# Fitting a helical minibinder to a putative N-acetyltransferase from Rubrivivax

The chemical problem at this site was its mixture of charges. On this putative N-acetyltransferase from Rubrivivax, glutamates and arginines lay close together, among proline-containing loops and small nonpolar patches. A charged side chain reaching for a partner could easily end up beside a charge of its own sign.

Target sequence: MTQHTPPALEVRPARPEDRALVEAMMVPYLRGFGAEAPYPGLERYGSDARCTALLLWLDGAAGGFALLEQVDAGTTELVEFYVAAQHRHQGCGRRAAEAVFALRPGRWRVGVRQDNGPALVFWRAVLAGKPGLTVREHARPPAWIYEFDASF

Starting binder, 93 residues: MLTESEKDEEKAKRAVKQLKKWAEGKLPPELVEKVVSTKDPRELLKAAEEFLEWIRGPEGEQYDYKILKRVAGILEDLIKLLKRMIKREEEKQ

Predicted complex (target, then binder):
Amino acid sequence: MTQHTPPALEVRPARPEDRALVEAMMVPYLRGFGAEAPYPGLERYGSDARCTALLLWLDGAAGGFALLEQVDAGTTELVEFYVAAQHRHQGCGRRAAEAVFALRPGRWRVGVRQDNGPALVFWRAVLAGKPGLTVREHARPPAWIYEFDASF
Amino acid sequence: MLTESEKDEEKAKRAVKQLKKWAEGKLPPELVEKVVSTKDPRELLKAAEEFLEWIRGPEGEQYDYKILKRVAGILEDLIKLLKRMIKREEEKQ
Repeated sequence: MTQHTPPALEVRPARPEDRALVEAMMVPYLRGFGAEAPYPGLERYGSDARCTALLLWLDGAAGGFALLEQVDAGTTELVEFYVAAQHRHQGCGRRAAEAVFALRPGRWRVGVRQDNGPALVFWRAVLAGKPGLTVREHARPPAWIYEFDASF
Repeated sequence: MLTESEKDEEKAKRAVKQLKKWAEGKLPPELVEKVVSTKDPRELLKAAEEFLEWIRGPEGEQYDYKILKRVAGILEDLIKLLKRMIKREEEKQ
């Protein structure tokens, strides 16, 4: 049996010089739900204090991103979340999601389309895997909205 | 070469095209058409602000959450661009 070391993961805010990396990763991300680049309003994630872009570094290279929005005084929404296809094994997506939530203790919101089975499985597993986490799930068709207080 | 004003104008045109692409057939056509068909920056600003207010109001709750979030982002960016363009024009006078 071959032992496998999980990739090193670092989550950090995107800098202005990182915008091209986010834009490049946005192409396959948007294609996954039938949309085309460029992501509209990406500039807000460098100039609006409510909007934060994060880079997910895996083994020292850009392997994903997250877009966060402060939607009220105590609540952060995870607006967009992407892990590149080559990193979608070994729990990298789950580790990345947990690291993102840990950067901002407090209340979170994640919306997932009801017809997106893989995303529903993923988010339910991430949220169920944290003992003691209370998750409110409510329908807003065609989405499920997950709300929780992260204490990662 | 484009001036700062011409760059903003091009960005606003792209924002309107993206709004149409994301919203057409999914959100009320009267709101989409008001933004798509309006050329005057001040009237377009009013239309964009009305659309954004509608998204955040109770009537928006019956529509696709993800579409609303992305269109709201487009509208916020467009509003910012239009305000900058209008202010720059007023300062010339």

Every structure and effect described here came from computational prediction, with nothing measured. Each candidate was made by mutating the incumbent, the best binder up to that point, and was compared with it.

## The charged contacts of helices 1 and 5

Relative to the starting design, K21R, D64N and K80N together made the predicted interaction weaker. Binder K21 in helix 1 had formed a salt bridge with target E36, and D64, in the loop before helix 5, had formed one with target R113 while resting against P142. Binder K80 had only grazed target S47. Asparagine at 64 removed a charge and may have cost that pairing, but the candidate had no reliable pose and the loss could not be assigned to one mutation.

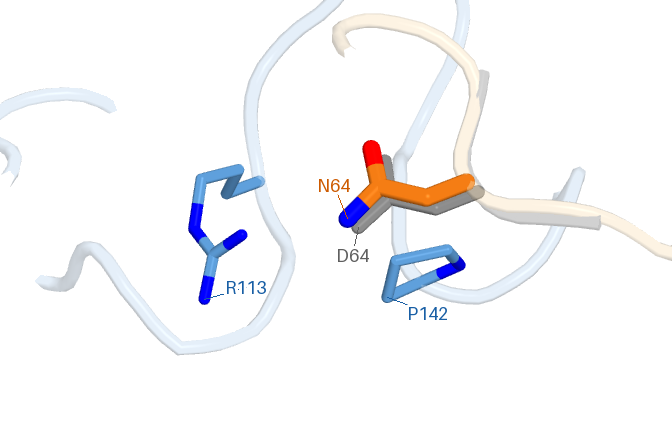
Binder D64N near target R113 and P142, with the old side chain in gray, the new one in orange and target residues in blue. Only one of the repeated predictions is pictured each time, with dashes for its possible hydrogen bonds; the text goes by what most predictions agree on, which may be fewer bonds.

The binder with L68V, R70V and I74V, all in helix 5, roughly matched the incumbent in predicted affinity. Binder R70 had lain against target F33 and paired with E80, whereas V70 leaned on target Y39 and P40. Binder V74 kept the contact with target P40, and position 68 still only brushed target R140. Elsewhere, binder K21 traded its salt bridge for a backbone hydrogen bond, Q18 and K66 lost hydrogen bonds, and W22 and Y65 gained packing. These exchanges may have cancelled out, and the starting design stayed.

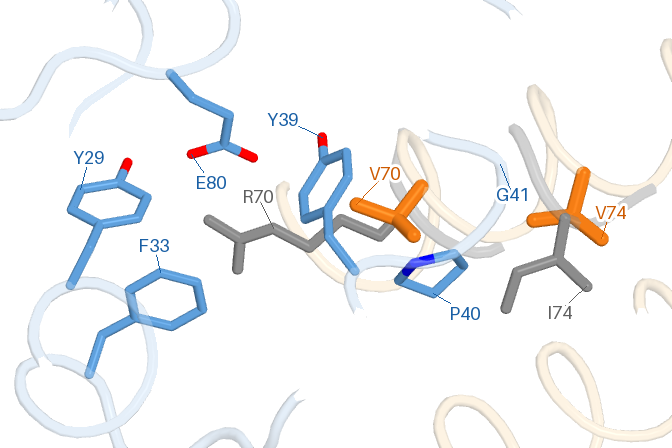
Binder R70V and I74V with target Y29, F33, Y39, P40, G41 and E80.

Following K69R, the binder was expected to hold the target about as tightly as before. Binder K69 in helix 5 had bridged target E69 and E77. Arginine kept the positive charge suited to that acidic pair, although the model could not place this candidate well enough to show whether the bridges survived. It was not adopted.

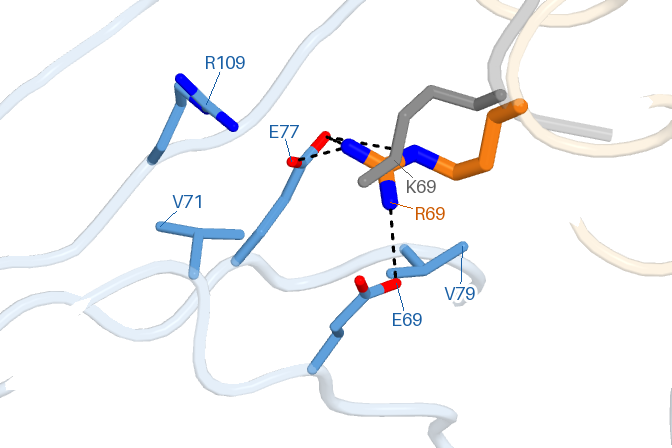
Binder K69R with target E69, V71, E77, V79 and R109.

L68E was predicted to leave affinity about where it was, and was also set aside. Binder L68 had made only glancing contact with target R140. A glutamate could in principle have paired with that arginine, but no dependable pose emerged to support the idea.

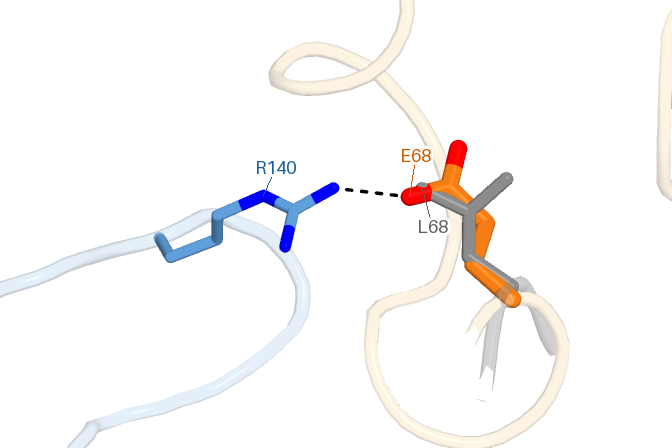
Binder L68E beside target R140.

K11P, L68S and E76V made the modelled interaction neither stronger nor weaker. Binder K11 in helix 1 had no consistent partner, and L68 was peripheral. Binder E76 in helix 5 had paired with target R44 and R50 while sitting near the acidic D48 and E69, so valine would have removed attraction and repulsion together. Proline also tends to disrupt helices. With the pose unresolved, the tie was weak evidence that these changes were harmless, and none was kept.

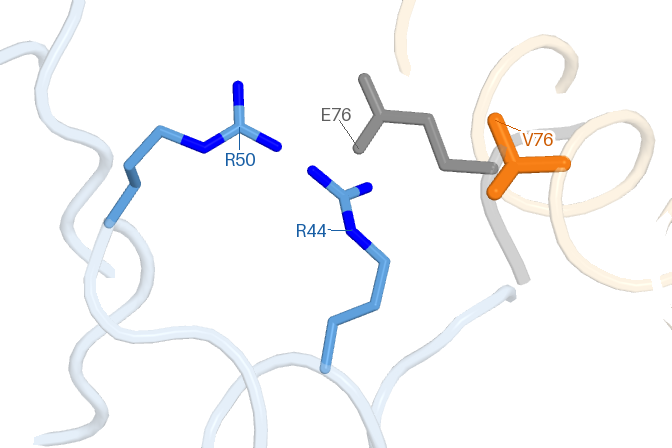
Binder E76V with target R44 and R50.

## Helix 4 and the contacts with the target's proline loop

The binder with G60S came out level with the incumbent in the predictions. Binder G60 in helix 4 had hydrogen-bonded to target R140 through its backbone, something serine could also do. The new placement was too uncertain to confirm this, and glycine stayed.

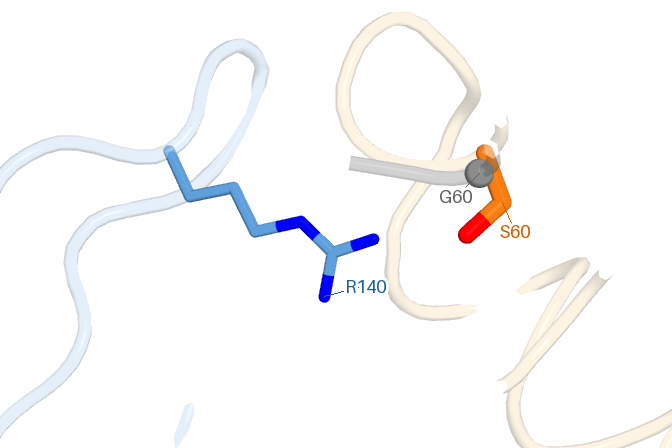
Binder G60S beside target R140.

Following Q18N, G60N and L68R, the binder was expected to bind less tightly. Binder Q18 in helix 1 had hydrogen-bonded to the backbone of target P38 and lain against P40, and the shorter asparagine might have fallen short of both. The other two mutations altered binder positions next to target R140, with R68 bringing a like charge. No trustworthy pose was available to sort out these possibilities.

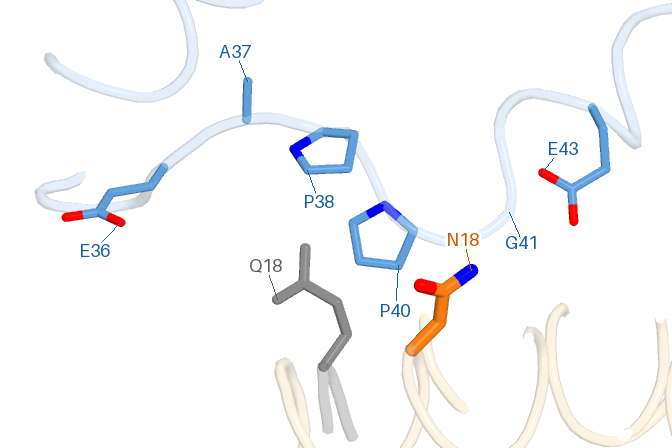
Binder Q18N with target E36, A37, P38, P40, G41 and E43.

Q18F, W22Y and G73A were predicted to reduce affinity. Phenylalanine could not donate the hydrogen bond made by binder Q18, and tyrosine offered a smaller ring than binder W22, which had rested on target A35. Binder G73 in helix 5 had just skimmed target R44. Disruption of the helix 1 contacts was plausible, but this candidate also lacked a reliable pose. The starting design remained the incumbent.

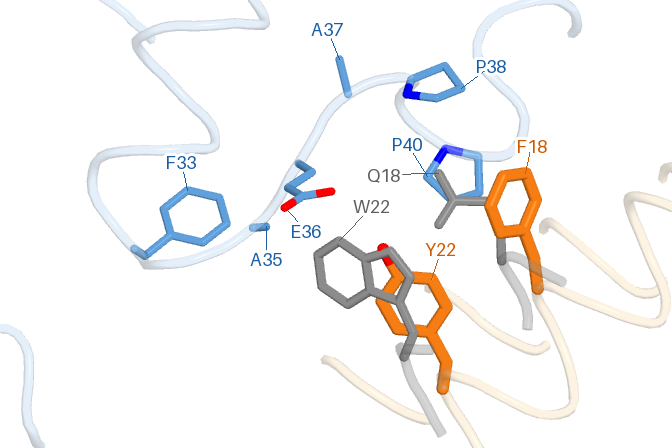
Binder W22Y and Q18F with target F33, A35, E36, A37, P38 and P40.

## Helix 5 across the target's strands and loops

K66F with G73A made the predicted interaction much stronger. Binder K66, early in helix 5, had touched target G111 and hydrogen-bonded to its backbone. F66 spread across target G111, V112, R113, P142 and A143, a patch where backbone, small side chains and the aliphatic part of an arginine could accommodate a flat ring. Binder A73 lightly touched target P40, G41 and R44, and alanine generally steadies a helix better than glycine.

Binder Y65 also gained contact with target A143, and E61 a backbone hydrogen bond to target R140, while binder D64 lost its salt bridge and R70 its contact with target F33. The broader packing pointed toward F66, although neither mutation was tested alone. Both were carried forward in the new incumbent.

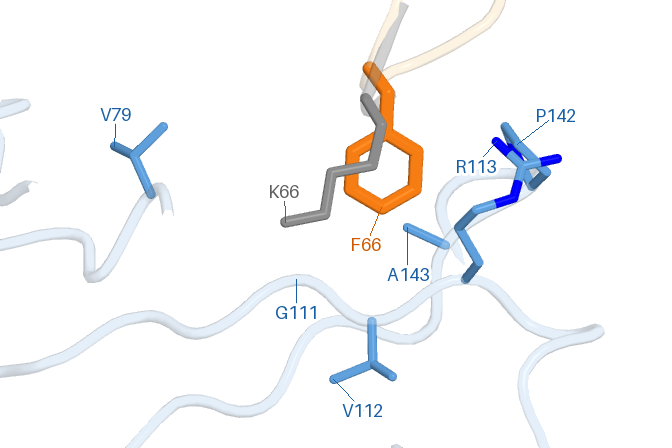
Binder K66F with target V79, G111, V112, R113, P142 and A143.

The binder with D77Q matched this incumbent in predicted binding. Binder D77 in helix 5 had sat near the like charge of target E43. Glutamine removed that repulsion but only brushed target G41, E43 and R44, perhaps too lightly to matter. Aspartate was retained.

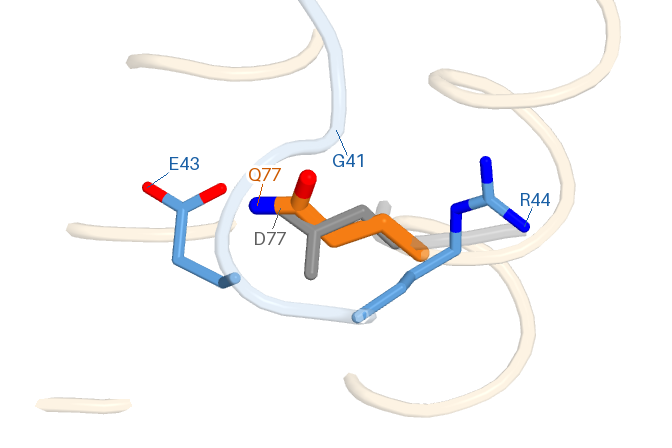
Binder D77Q with target G41, E43 and R44.

Following Q18N, this time alone, the binder was expected to bind less tightly. The hydrogen bond to the target P38 backbone and the packing against P40 both disappeared, leaving binder N18 without a consistent partner. Farther away, binder K69 lost contact with target V79, and binder K80 its hydrogen bond to target S47. Asparagine has the same amide as glutamine but one less methylene, so reach was the likely issue.

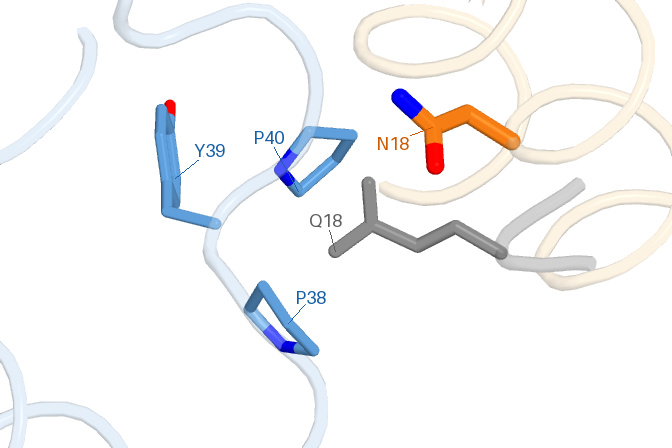
Binder Q18N with target P38, Y39 and P40.

R70Y, A72R and K80M, all in helix 5, were predicted to enhance affinity. Binder R70 had touched target P40 and formed a salt bridge with E80. Y70 kept both partners, now reaching E80 by a hydrogen bond, and added target Y39, a good match for a ring tipped with a hydroxyl. Binder A72 had no regular contact, whereas R72 paired with target E69 at the price of approaching R44. Binder M80 exchanged the lysine's hydrogen bond to target S47 for packing against E43.

Binder K69 also switched its salt bridge from target E77 to E80 and gained a hydrogen bond to the V79 backbone. The individual contributions could not be separated, and all three mutations entered the incumbent.

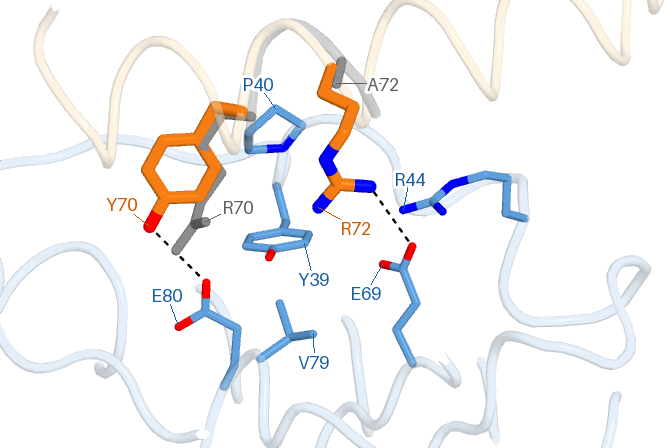
Binder R70Y and A72R with target Y39, P40, R44, E69, V79 and E80.

## The two ends of helix 5 and the edge of helix 1

K21R made the modelled interaction neither stronger nor weaker. In this incumbent, binder K21 only grazed target E36, and arginine did the same. Exchanging one cation for another at so loose a contact apparently mattered little, and lysine stayed.

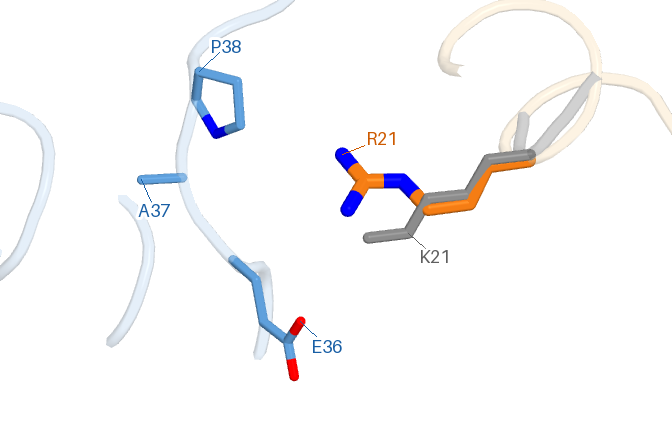
Binder K21R with target E36, A37 and P38.

The binder with Y65K and R72A fell far below the incumbent in predicted affinity. Binder Y65, at the start of helix 5, had hydrogen-bonded to target E77, nestled against R140, A143 and I145, and made a backbone hydrogen bond with P141. Lysine lacked the ring that covered this patch, while alanine at binder position 72 could not pair with target E69. No credible pose remained. Earlier incumbents had managed with A72, which cast more suspicion on Y65K without isolating it.

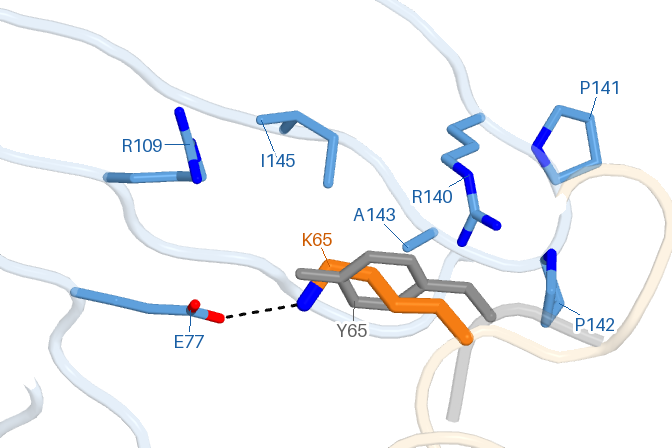
Binder Y65K with target E77, R109, R140, P141, P142, A143 and I145.

Following D77Q, now on the background containing Y70, R72 and M80, the binder was expected to bind more tightly. Here binder D77 already lay against target G41 and E43, hydrogen-bonded to the backbone of L42, E43 and R44, and paired with R44. Q77 gave up that salt bridge and one hydrogen bond, but kept the bonds to L42 and E43 and added packing against R44. Binder M80 also gained contact with target S47.

The mutation that had been neutral earlier therefore produced a new incumbent. Position 77 now appeared more closely engaged, which may have made a neutral amide beside target E43 more valuable, though the contacts did not fully explain the gain.

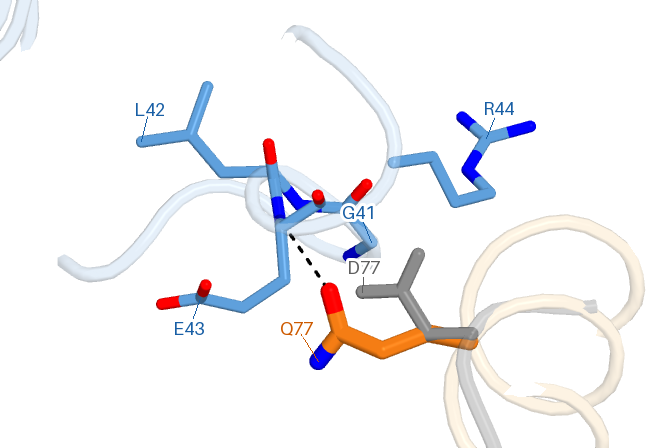
Binder D77Q with target G41, L42, E43 and R44.

Y65D with A73R was predicted to reduce affinity sharply. Aspartate removed the ring of binder Y65 and would have put a negative charge near target E77. Binder A73 had sat lightly against target P40, G41 and R44, where arginine risked crowding and repulsion from R44. The model found no convincing pose, so either mutation or both could have been responsible.

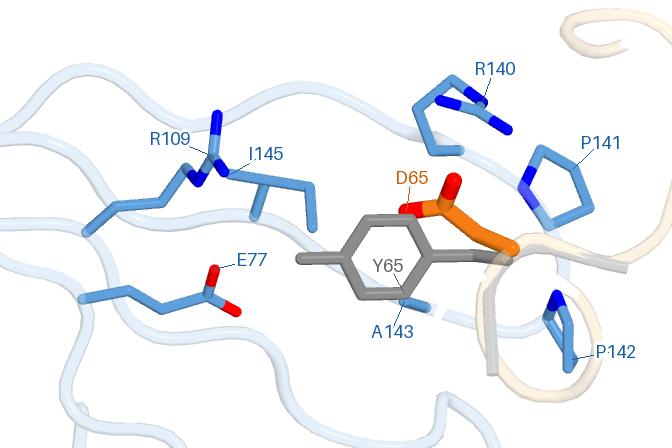
Binder Y65D, with the variant laid onto the earlier design's pose, beside target E77, R109, R140, P141, P142, A143 and I145.

## The interface as a whole

The best design carried K66F, R70Y, A72R, G73A, D77Q and K80M. It was predicted to bind far better than the start, with a confidently modelled interface.

Final sequence: MLTESEKDEEKAKRAVKQLKKWAEGKLPPELVEKVVSTKDPRELLKAAEEFLEWIRGPEGEQYDYFILKYVRAILEQLIMLLKRMIKREEEKQ

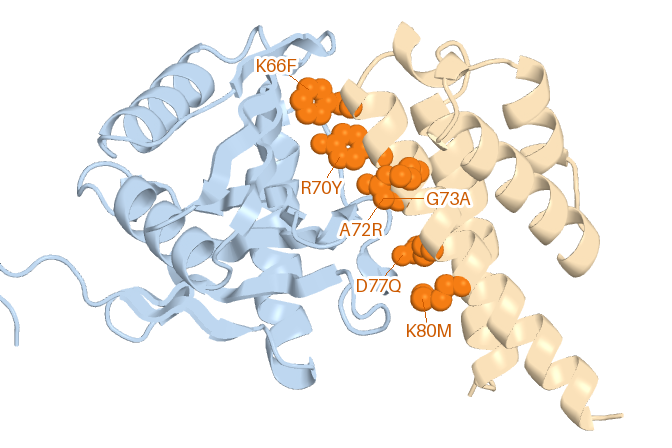
The whole final complex, with the target in pale blue, the binder in pale orange and side chains that differ from the start as orange spheres.

The predictions favored three aromatics on binder helix 5: Y65 against target A143 and I145 with its hydroxyl toward E77, F66 over target G111 to R113 and P142, and Y70 against target Y39 and P40 while reaching E80. Around them, the preferred binder had positive side chains at 69 and 72 facing target glutamates, a small alanine at 73 and methionine at 80, although most of this support came from combined mutations.

Single mutations supported two glutamines: binder Q18, long enough to reach the target P38 backbone, and Q77 beside target E43, once the neighboring changes were in place. The predictions argued against shortening binder residue 18 and, less directly, against replacing Y65 with a charged residue or putting a bulky cation at 73.